Nanobody variants against a Phyllobacterium CdiI domain protein

A tryptophan sits among aromatic and acidic neighbours at one site on the target, a CdiI immunity protein domain-containing protein from Phyllobacterium. All structures and binding effects described here are computed, and would take experiments to confirm.

Target sequence: MKIPPEFPELCVWFDPQILAVSPEVEDEFDFALKHVTPQQQQVIKHFILDVLENVHDSKELNRIWQGANSNTRFDSDDGIRMYLEEIVRRID

Starting nanobody: ELQLVESGGGLVQAGGSLTVSCAASGFTSGKYGDHWSRQAPGKERELVAWINSYGMEGYADTVKGRFTISRDNAKNTLYLQMNSLKPEDTAMYYCARTELMKGSVVYWGQGTQVTVSG

Folding the sequences together gives this model.
């Protein structure tokens, strides 16, 4: 599965230091998404849908996330799927 | 009344371990971002560890590999497991909860003191 460069360009904005200490950030998904263009968002959406459909191994799913954001990890397989689903939901 | 109450602080020898807890009460169901911050004398408060409602965790570089954040949603309690403690970890430790869908509302606890003797 080929990871588009748009995916890490989005995912780096899910930074716990920014989110925890920036009182002006009302929603972590909206905050991250404003850093990519609508065209980039469509590339990301397509990629995430492919991941959710085709990647069933939780270790592989975490590896994909860690490749895009090495500063964070998820404590459960359900959490990472729900997070990816929420990103898709926020893109048109 | 919305409250965050930390506990479990104390004096510990360098190299030792300690768990601090944060009990949340009065909060409604919702999506929260929770974190531990610390403030040493003469220093600014700094983020230590963070966890969101999806279970995504993050850590300051100074504590990576030594500290673990976790949350028990059934008990409404946030934890910080601190291992391999160093004198520079000495600080007042605060838990905080951000209600992500209400804007910049951050709730803070009163803090619990952790002192690492070296």
């Amino acid at each position: 599965m080929k990871i588009p460069p748009e995916f890490p360009e989005l995912c780096v904005w899910f930074d716990p230091q920014i989110l925890a200490v920036s009182p002006e950030v009302e929603d972590e998904f909206d905050f991250a998404l404003k850093h990519v263009t609508p065209q980039q968002q469509q590339v990301i959406k397509h990629f995430i849908l492919d991941v959710l459909e085709n990647v069933h191994d939780s270790k592989e799913l975490n590896r994909i996330w860690q490749g895009a954001n090495s500063n964070t990890r998820f404590d459960s397989d359900d959490g990472i799927r729900m997070y990816l689903e929420e990103i898709v939901r926020r893109i048109d | 009344e919305l409250q965050l109450v930390e506990s479990g602080g104390g004096l510990v020898q360098a190299g030792g371990s300690l768990t601090v807890s944060c009990a949340a009460s009065g909060f409604t169901s919702g999506k929260y971002g929770d974190h531990w911050s610390r403030q040493a004398p003469g220093k600014e408060r700094e983020l230590v560890a963070w966890i969101n409602s999806y279970g995504m965790e993050g850590y300051a570089d100074t504590v990576k590999g030594r500290f673990t954040i976790s949350r028990d949603n059934a008990k409404n309690t946030l934890y910080l497991q601190m291992n391999s403690l160093k004198p520079e970890d000495t600080a007042m430790y605060y838990c905080a909860r951000t209600e992500l869908m209400k804007g910049s509302v951050v709730y803070w606890g009163q803090g619990t003191q952790v002192t690492v003797s070296g």

Numbering runs sequentially along each chain and follows no antibody scheme. Each candidate makes one change to the parent, meaning the best nanobody so far.

1. Problem: Does Y54N, in CDR2, weaken binding? Solution: Yes, predicted binding falls sharply. The parent's Y54 rests against target F29, M82 and Y83, while the candidate cannot be placed reliably on the target. A small polar amide probably cannot replace a ring on this hydrophobic patch.

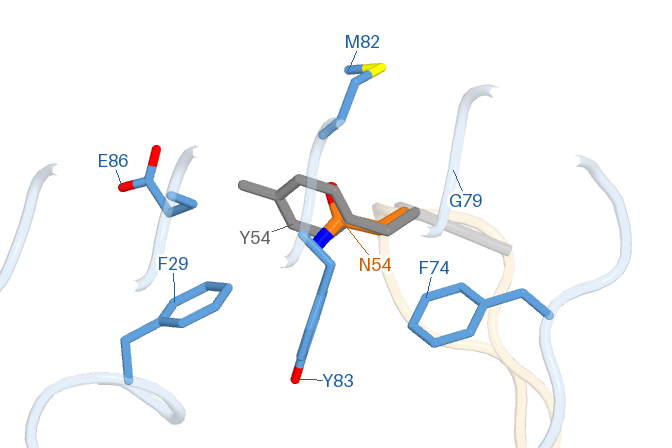
Y54N laid onto the parent's pose, with the old side chain gray, the new one orange and target residues, including F29, M82 and Y83, blue. Only one of the repeated predictions is pictured each time, with dashes for its possible hydrogen bonds; the text goes by what most predictions agree on, which may be fewer bonds.

2. Problem: Would S104D, in CDR3, hurt the binder's grip? Solution: No, binding is expected to hold steady, and the parent stays. Serine lies against target P23, whereas aspartate only grazes P23 and V25, and binder W50 loses target L19. These contacts seem to matter little here.

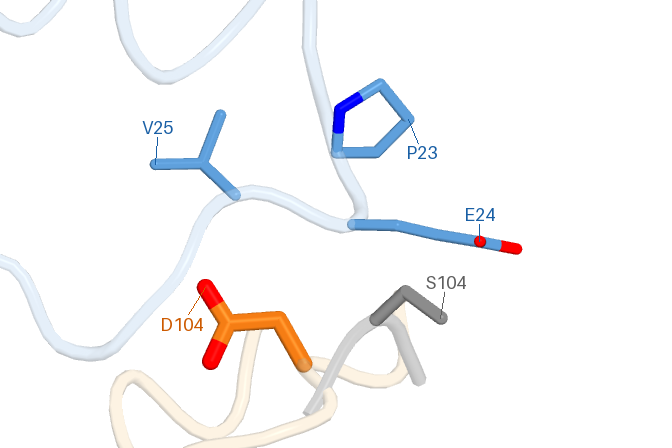
S104D beside target P23, E24 and V25.

3. Problem: In what direction, if any, would Y54G move binding? Solution: Steeply downward, by prediction. Glycine removes the side chain that meets target F29, M82 and Y83, and no dependable binding arrangement emerges. Together with Y54N, this suggests that the patch needs a large hydrophobic partner.

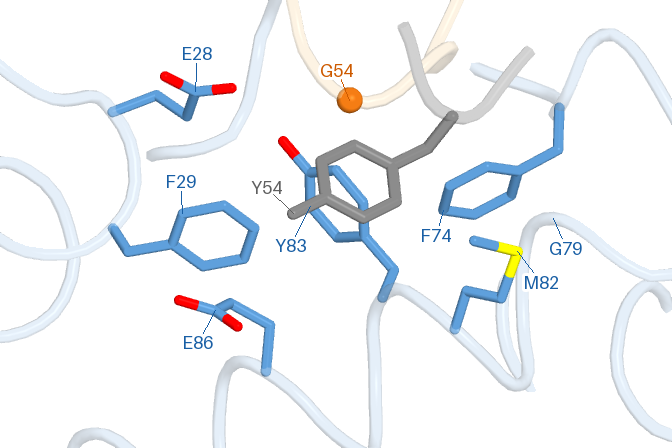
Y54G with target F29, M82 and Y83.

4. Problem: Does M56G, in CDR2, weaken binding? Solution: Yes, the computed loss is large. Methionine nestles among target W65, T72, F74 and Y83; with glycine, the binder's placement becomes uncertain. The flexible, nonpolar side chain likely anchors the loop in this aromatic cluster.

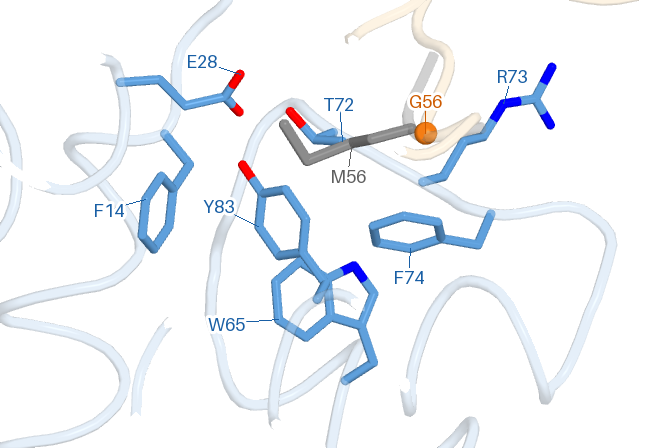
M56G among target W65, T72, F74 and Y83.

5. Problem: Would Y59S, in CDR2, loosen the binder's hold? Solution: No, modelled binding is about the same, so the parent remains. Tyrosine only brushes target R73, and serine target N71, suggesting a peripheral position. Binder W50 trades target L19 for Q17, and binder M56 gains target P16.

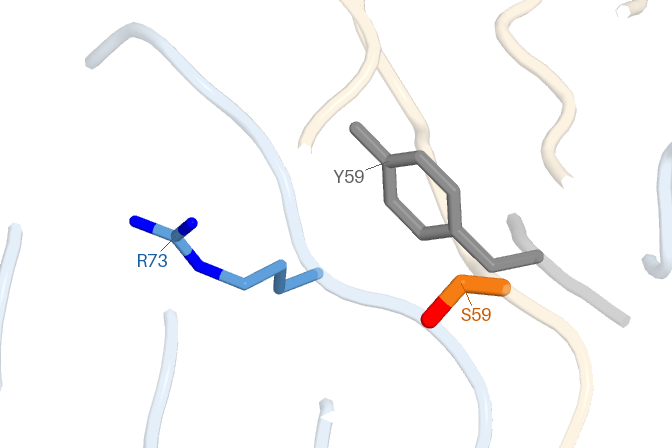
Y59S near target R73.

6. Problem: Which way, if any, would E57W in CDR2 shift binding? Solution: Predicted binding stays put, and the change is dropped. Tryptophan keeps the backbone hydrogen bond to target R73, replaces the salt bridge to it with packing, and removes a negative charge near target D75. Among other shifts, binder S104 gains hydrogen bonds to target E26, while binder N52 and M56 lose target E28 and W65, respectively. Gains and losses may cancel.

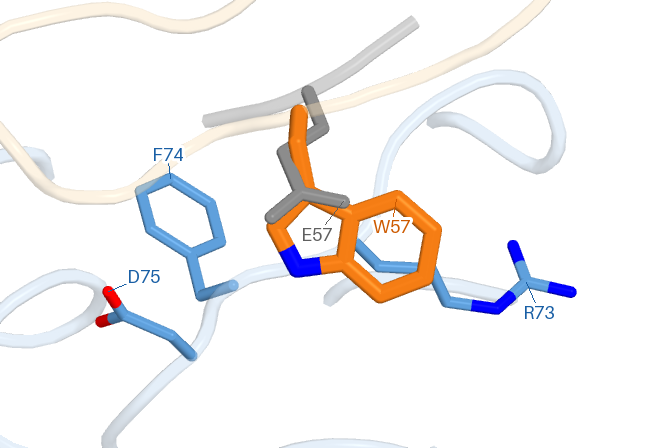
E57W alongside target R73, F74 and D75.

7. Problem: Does G58V, in CDR2, weaken binding? Solution: No, computed binding looks unaffected, and the parent stands. Glycine skims target P16 and N71; valine presses on P16 and T72, while binder W50 loses target L19. There appears to be room for a side chain, though this short, branched one brings no net benefit.

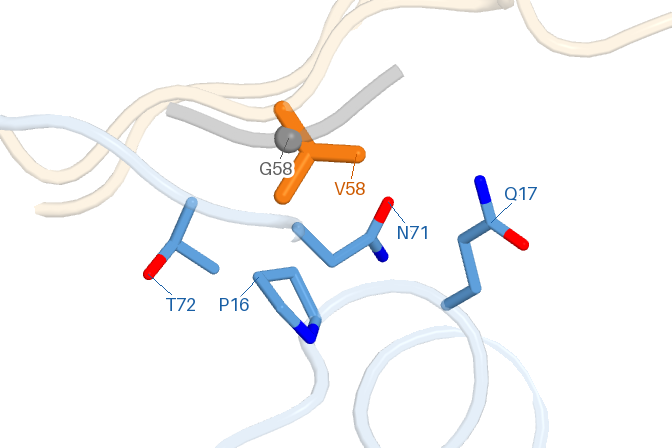
G58V with target P16, N71 and T72.

8. Problem: Would M101G, in CDR3, hurt the binder's grip? Solution: No, it is predicted to improve it, and this candidate becomes the parent. Methionine makes only glancing contact with target E26 and D27, and glycine with E26 alone. These contacts do not explain the gain.

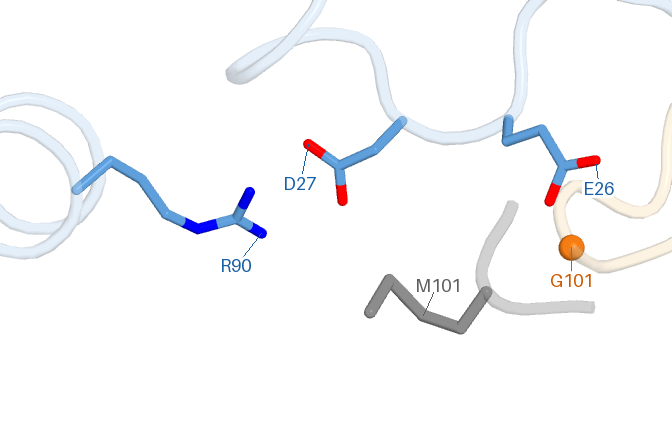
M101G near target E26, D27 and R90.

9. Problem: In what direction, if any, would S104V move binding? Solution: Neither way in the prediction, so serine stays. In this parent, S104 touches target P23 and hydrogen bonds to the backbone of target V25. Valine, lacking a hydroxyl, keeps only the P23 contact, so the bond looks dispensable.

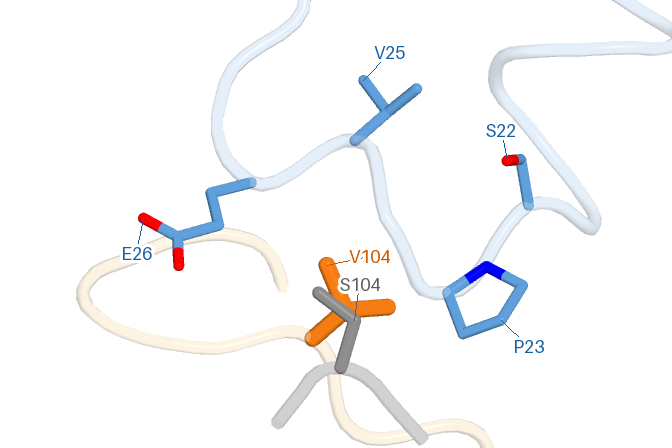
S104V beside target S22, P23 and V25.

10. Problem: Does Y59A weaken binding? Solution: No, expected binding is much the same, and the parent is kept. Alanine gives up faint contacts with target N71 and R73, and binder W50 and M56 shift as with Y59S. Like charges separate at binder E57 and target D75 but approach at binder K31 and target R90. The ring again seems to contribute little.

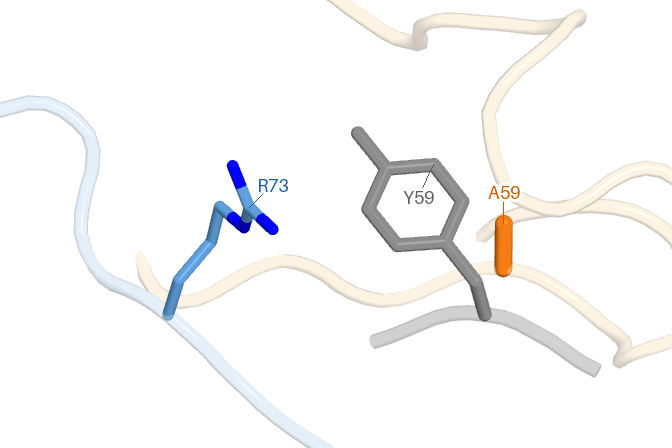
Y59A near target R73.

11. Problem: Would G58Y loosen the binder's hold? Solution: No, the modelled hold tightens, and the change joins M101G in the parent. Where glycine scarcely reaches target P16 and N71, tyrosine lies against P16, Q17 and N71 and hydrogen bonds to Q17. Aromatic rings pair well with proline, and this one probably covers surface that valine cannot.

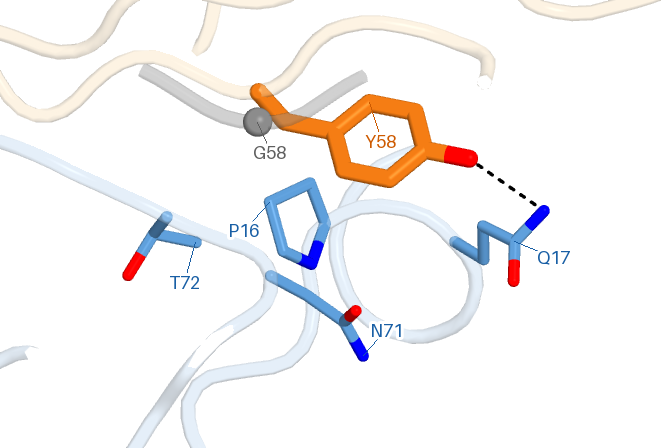
G58Y with target P16, Q17 and N71.

12. Problem: Which way, if any, would G55D in CDR2 shift binding? Solution: Computed binding stays level, and glycine is retained. Aspartate preserves the backbone hydrogen bond to target D75 and adds packing and a hydrogen bond with target S76, while binder E57 settles against D75. Placing another acid near D75 may offset these additions.

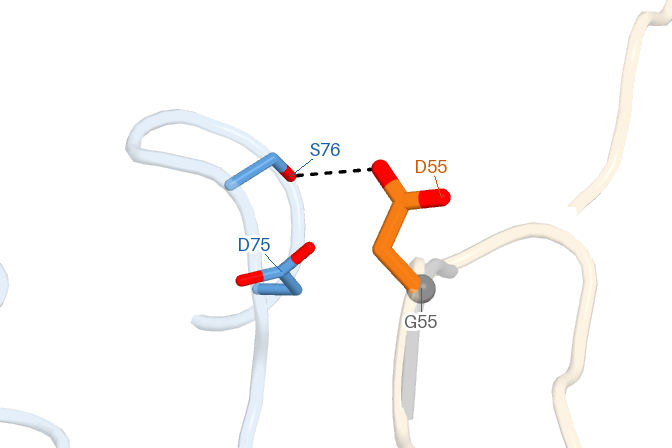
G55D next to target D75 and S76.

13. Problem: Does N52I, in CDR2, weaken binding? Solution: Yes, the predicted drop is severe. Asparagine lightly touches target E28 and Y83 in this parent, whereas isoleucine presses against E28. Binder Y54 exchanges target F74 for G79, and binder Y58 loses its packing with target Q17. A branched, nonpolar group against a carboxylate may be unfavorable and unsettle the loop.

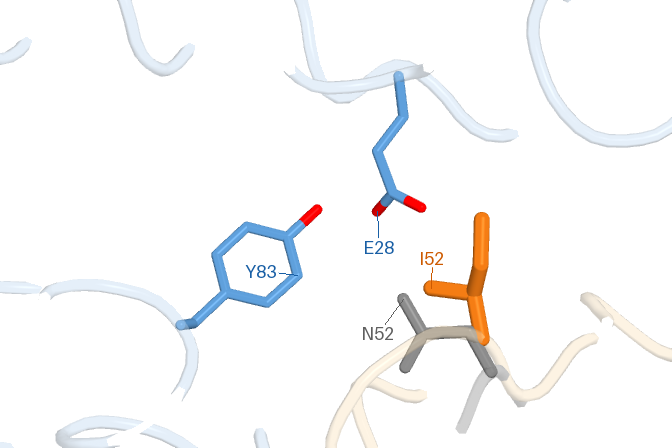
N52I with target E28 and Y83.

14. Problem: Would W50L, in CDR2, hurt the binder's grip? Solution: Yes, it is expected to weaken binding. Tryptophan spans target P16, L19 and A20, but leucine reaches only P16, probably because it is too small to cover this helical face. A backbone hydrogen bond that the parent's G101 makes with target E26 also disappears.

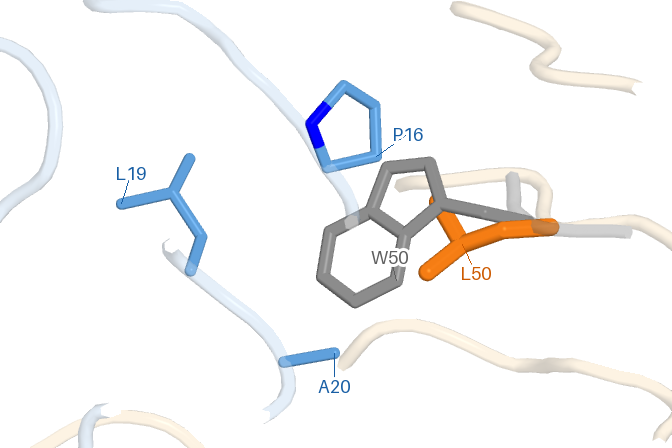
W50L beside target P16, L19 and A20.

15. Problem: In what direction, if any, would G33F in CDR1 move binding? Solution: Upward, by prediction, making this candidate the parent. Glycine has no lasting contact with the target, while phenylalanine meets target L19 and E28, and binder N52 regains its hydrogen bond to E28. The ring plausibly fills unused space beside the hydrophobic leucine.

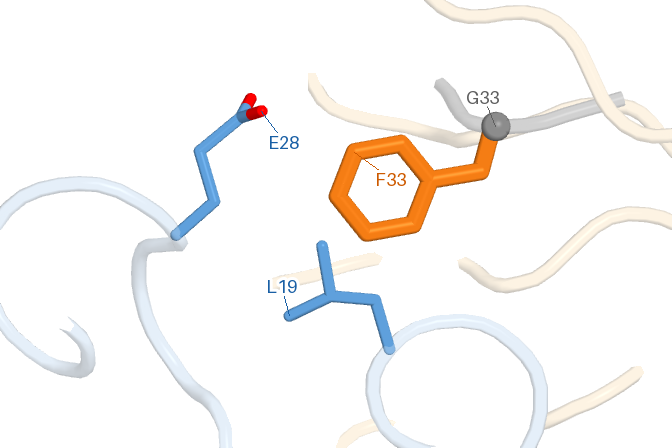
G33F with target L19 and E28.

16. Problem: Does Y58F weaken binding? Solution: No, modelled binding looks unaffected, and tyrosine stays. Phenylalanine keeps the packing against target P16, Q17 and N71 but lacks the hydrogen bond to Q17. This points to the ring as the main source of the G58Y gain.

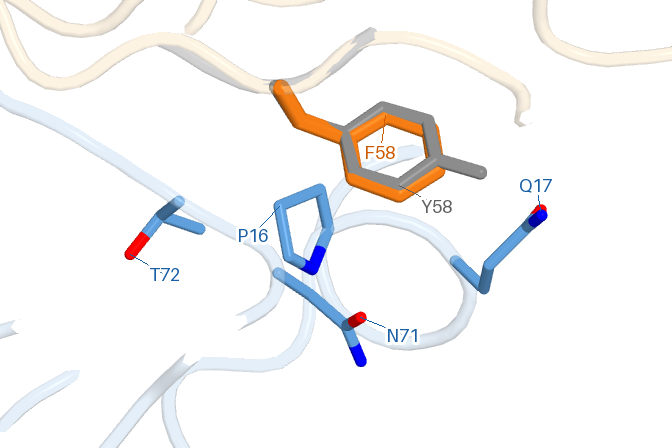
Y58F alongside target P16, Q17 and N71.

17. Problem: Would G101L loosen the binder's hold? Solution: No, binding is predicted to hold steady, and the parent remains. Leucine loses glycine's backbone hydrogen bond to target E26 and finds no stable contact, while binder S104 gains a bond to the backbone of target S22. Since leucine is tolerated, reduced bulk alone is unlikely to explain the M101G gain.

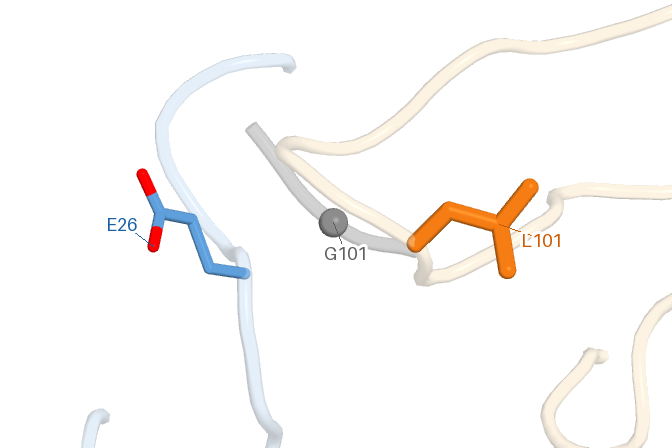
G101L near target E26.

The best design overall carries G33F, G58Y and M101G, and its predicted binding is far better than that of the start.

Final nanobody: ELQLVESGGGLVQAGGSLTVSCAASGFTSGKYFDHWSRQAPGKERELVAWINSYGMEYYADTVKGRFTISRDNAKNTLYLQMNSLKPEDTAMYYCARTELGKGSVVYWGQGTQVTVSG

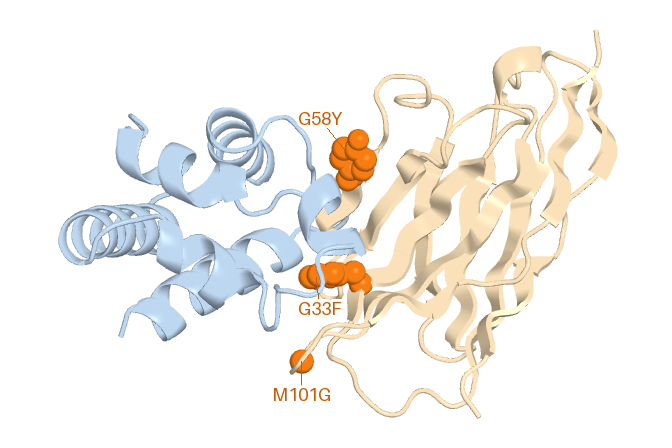
The whole final complex, with the target pale blue, the binder pale orange and the changes G33F, G58Y and M101G as orange spheres.

What does this target want from a binder? The predictions favor an interface carried by CDR2, with Y54 on target F29, M82 and Y83, M56 in the aromatic cluster around target W65, and a broad W50 across target P16, L19 and A20. They also favor aromatic rings at binder 58, over target P16 and Q17, and at binder 33, against target L19 and E28. Glycine ranks above methionine at binder 101, though leucine does about as well as glycine.

Binder positions 55 and 57 keep their backbone bonds to target D75 and R73 with the side chains tried, and binder 59 and 104 are also tolerant. The predictions argue against shrinking the binder's W50, Y54 or M56, and against replacing its small polar N52 with a branched hydrophobic residue beside target E28.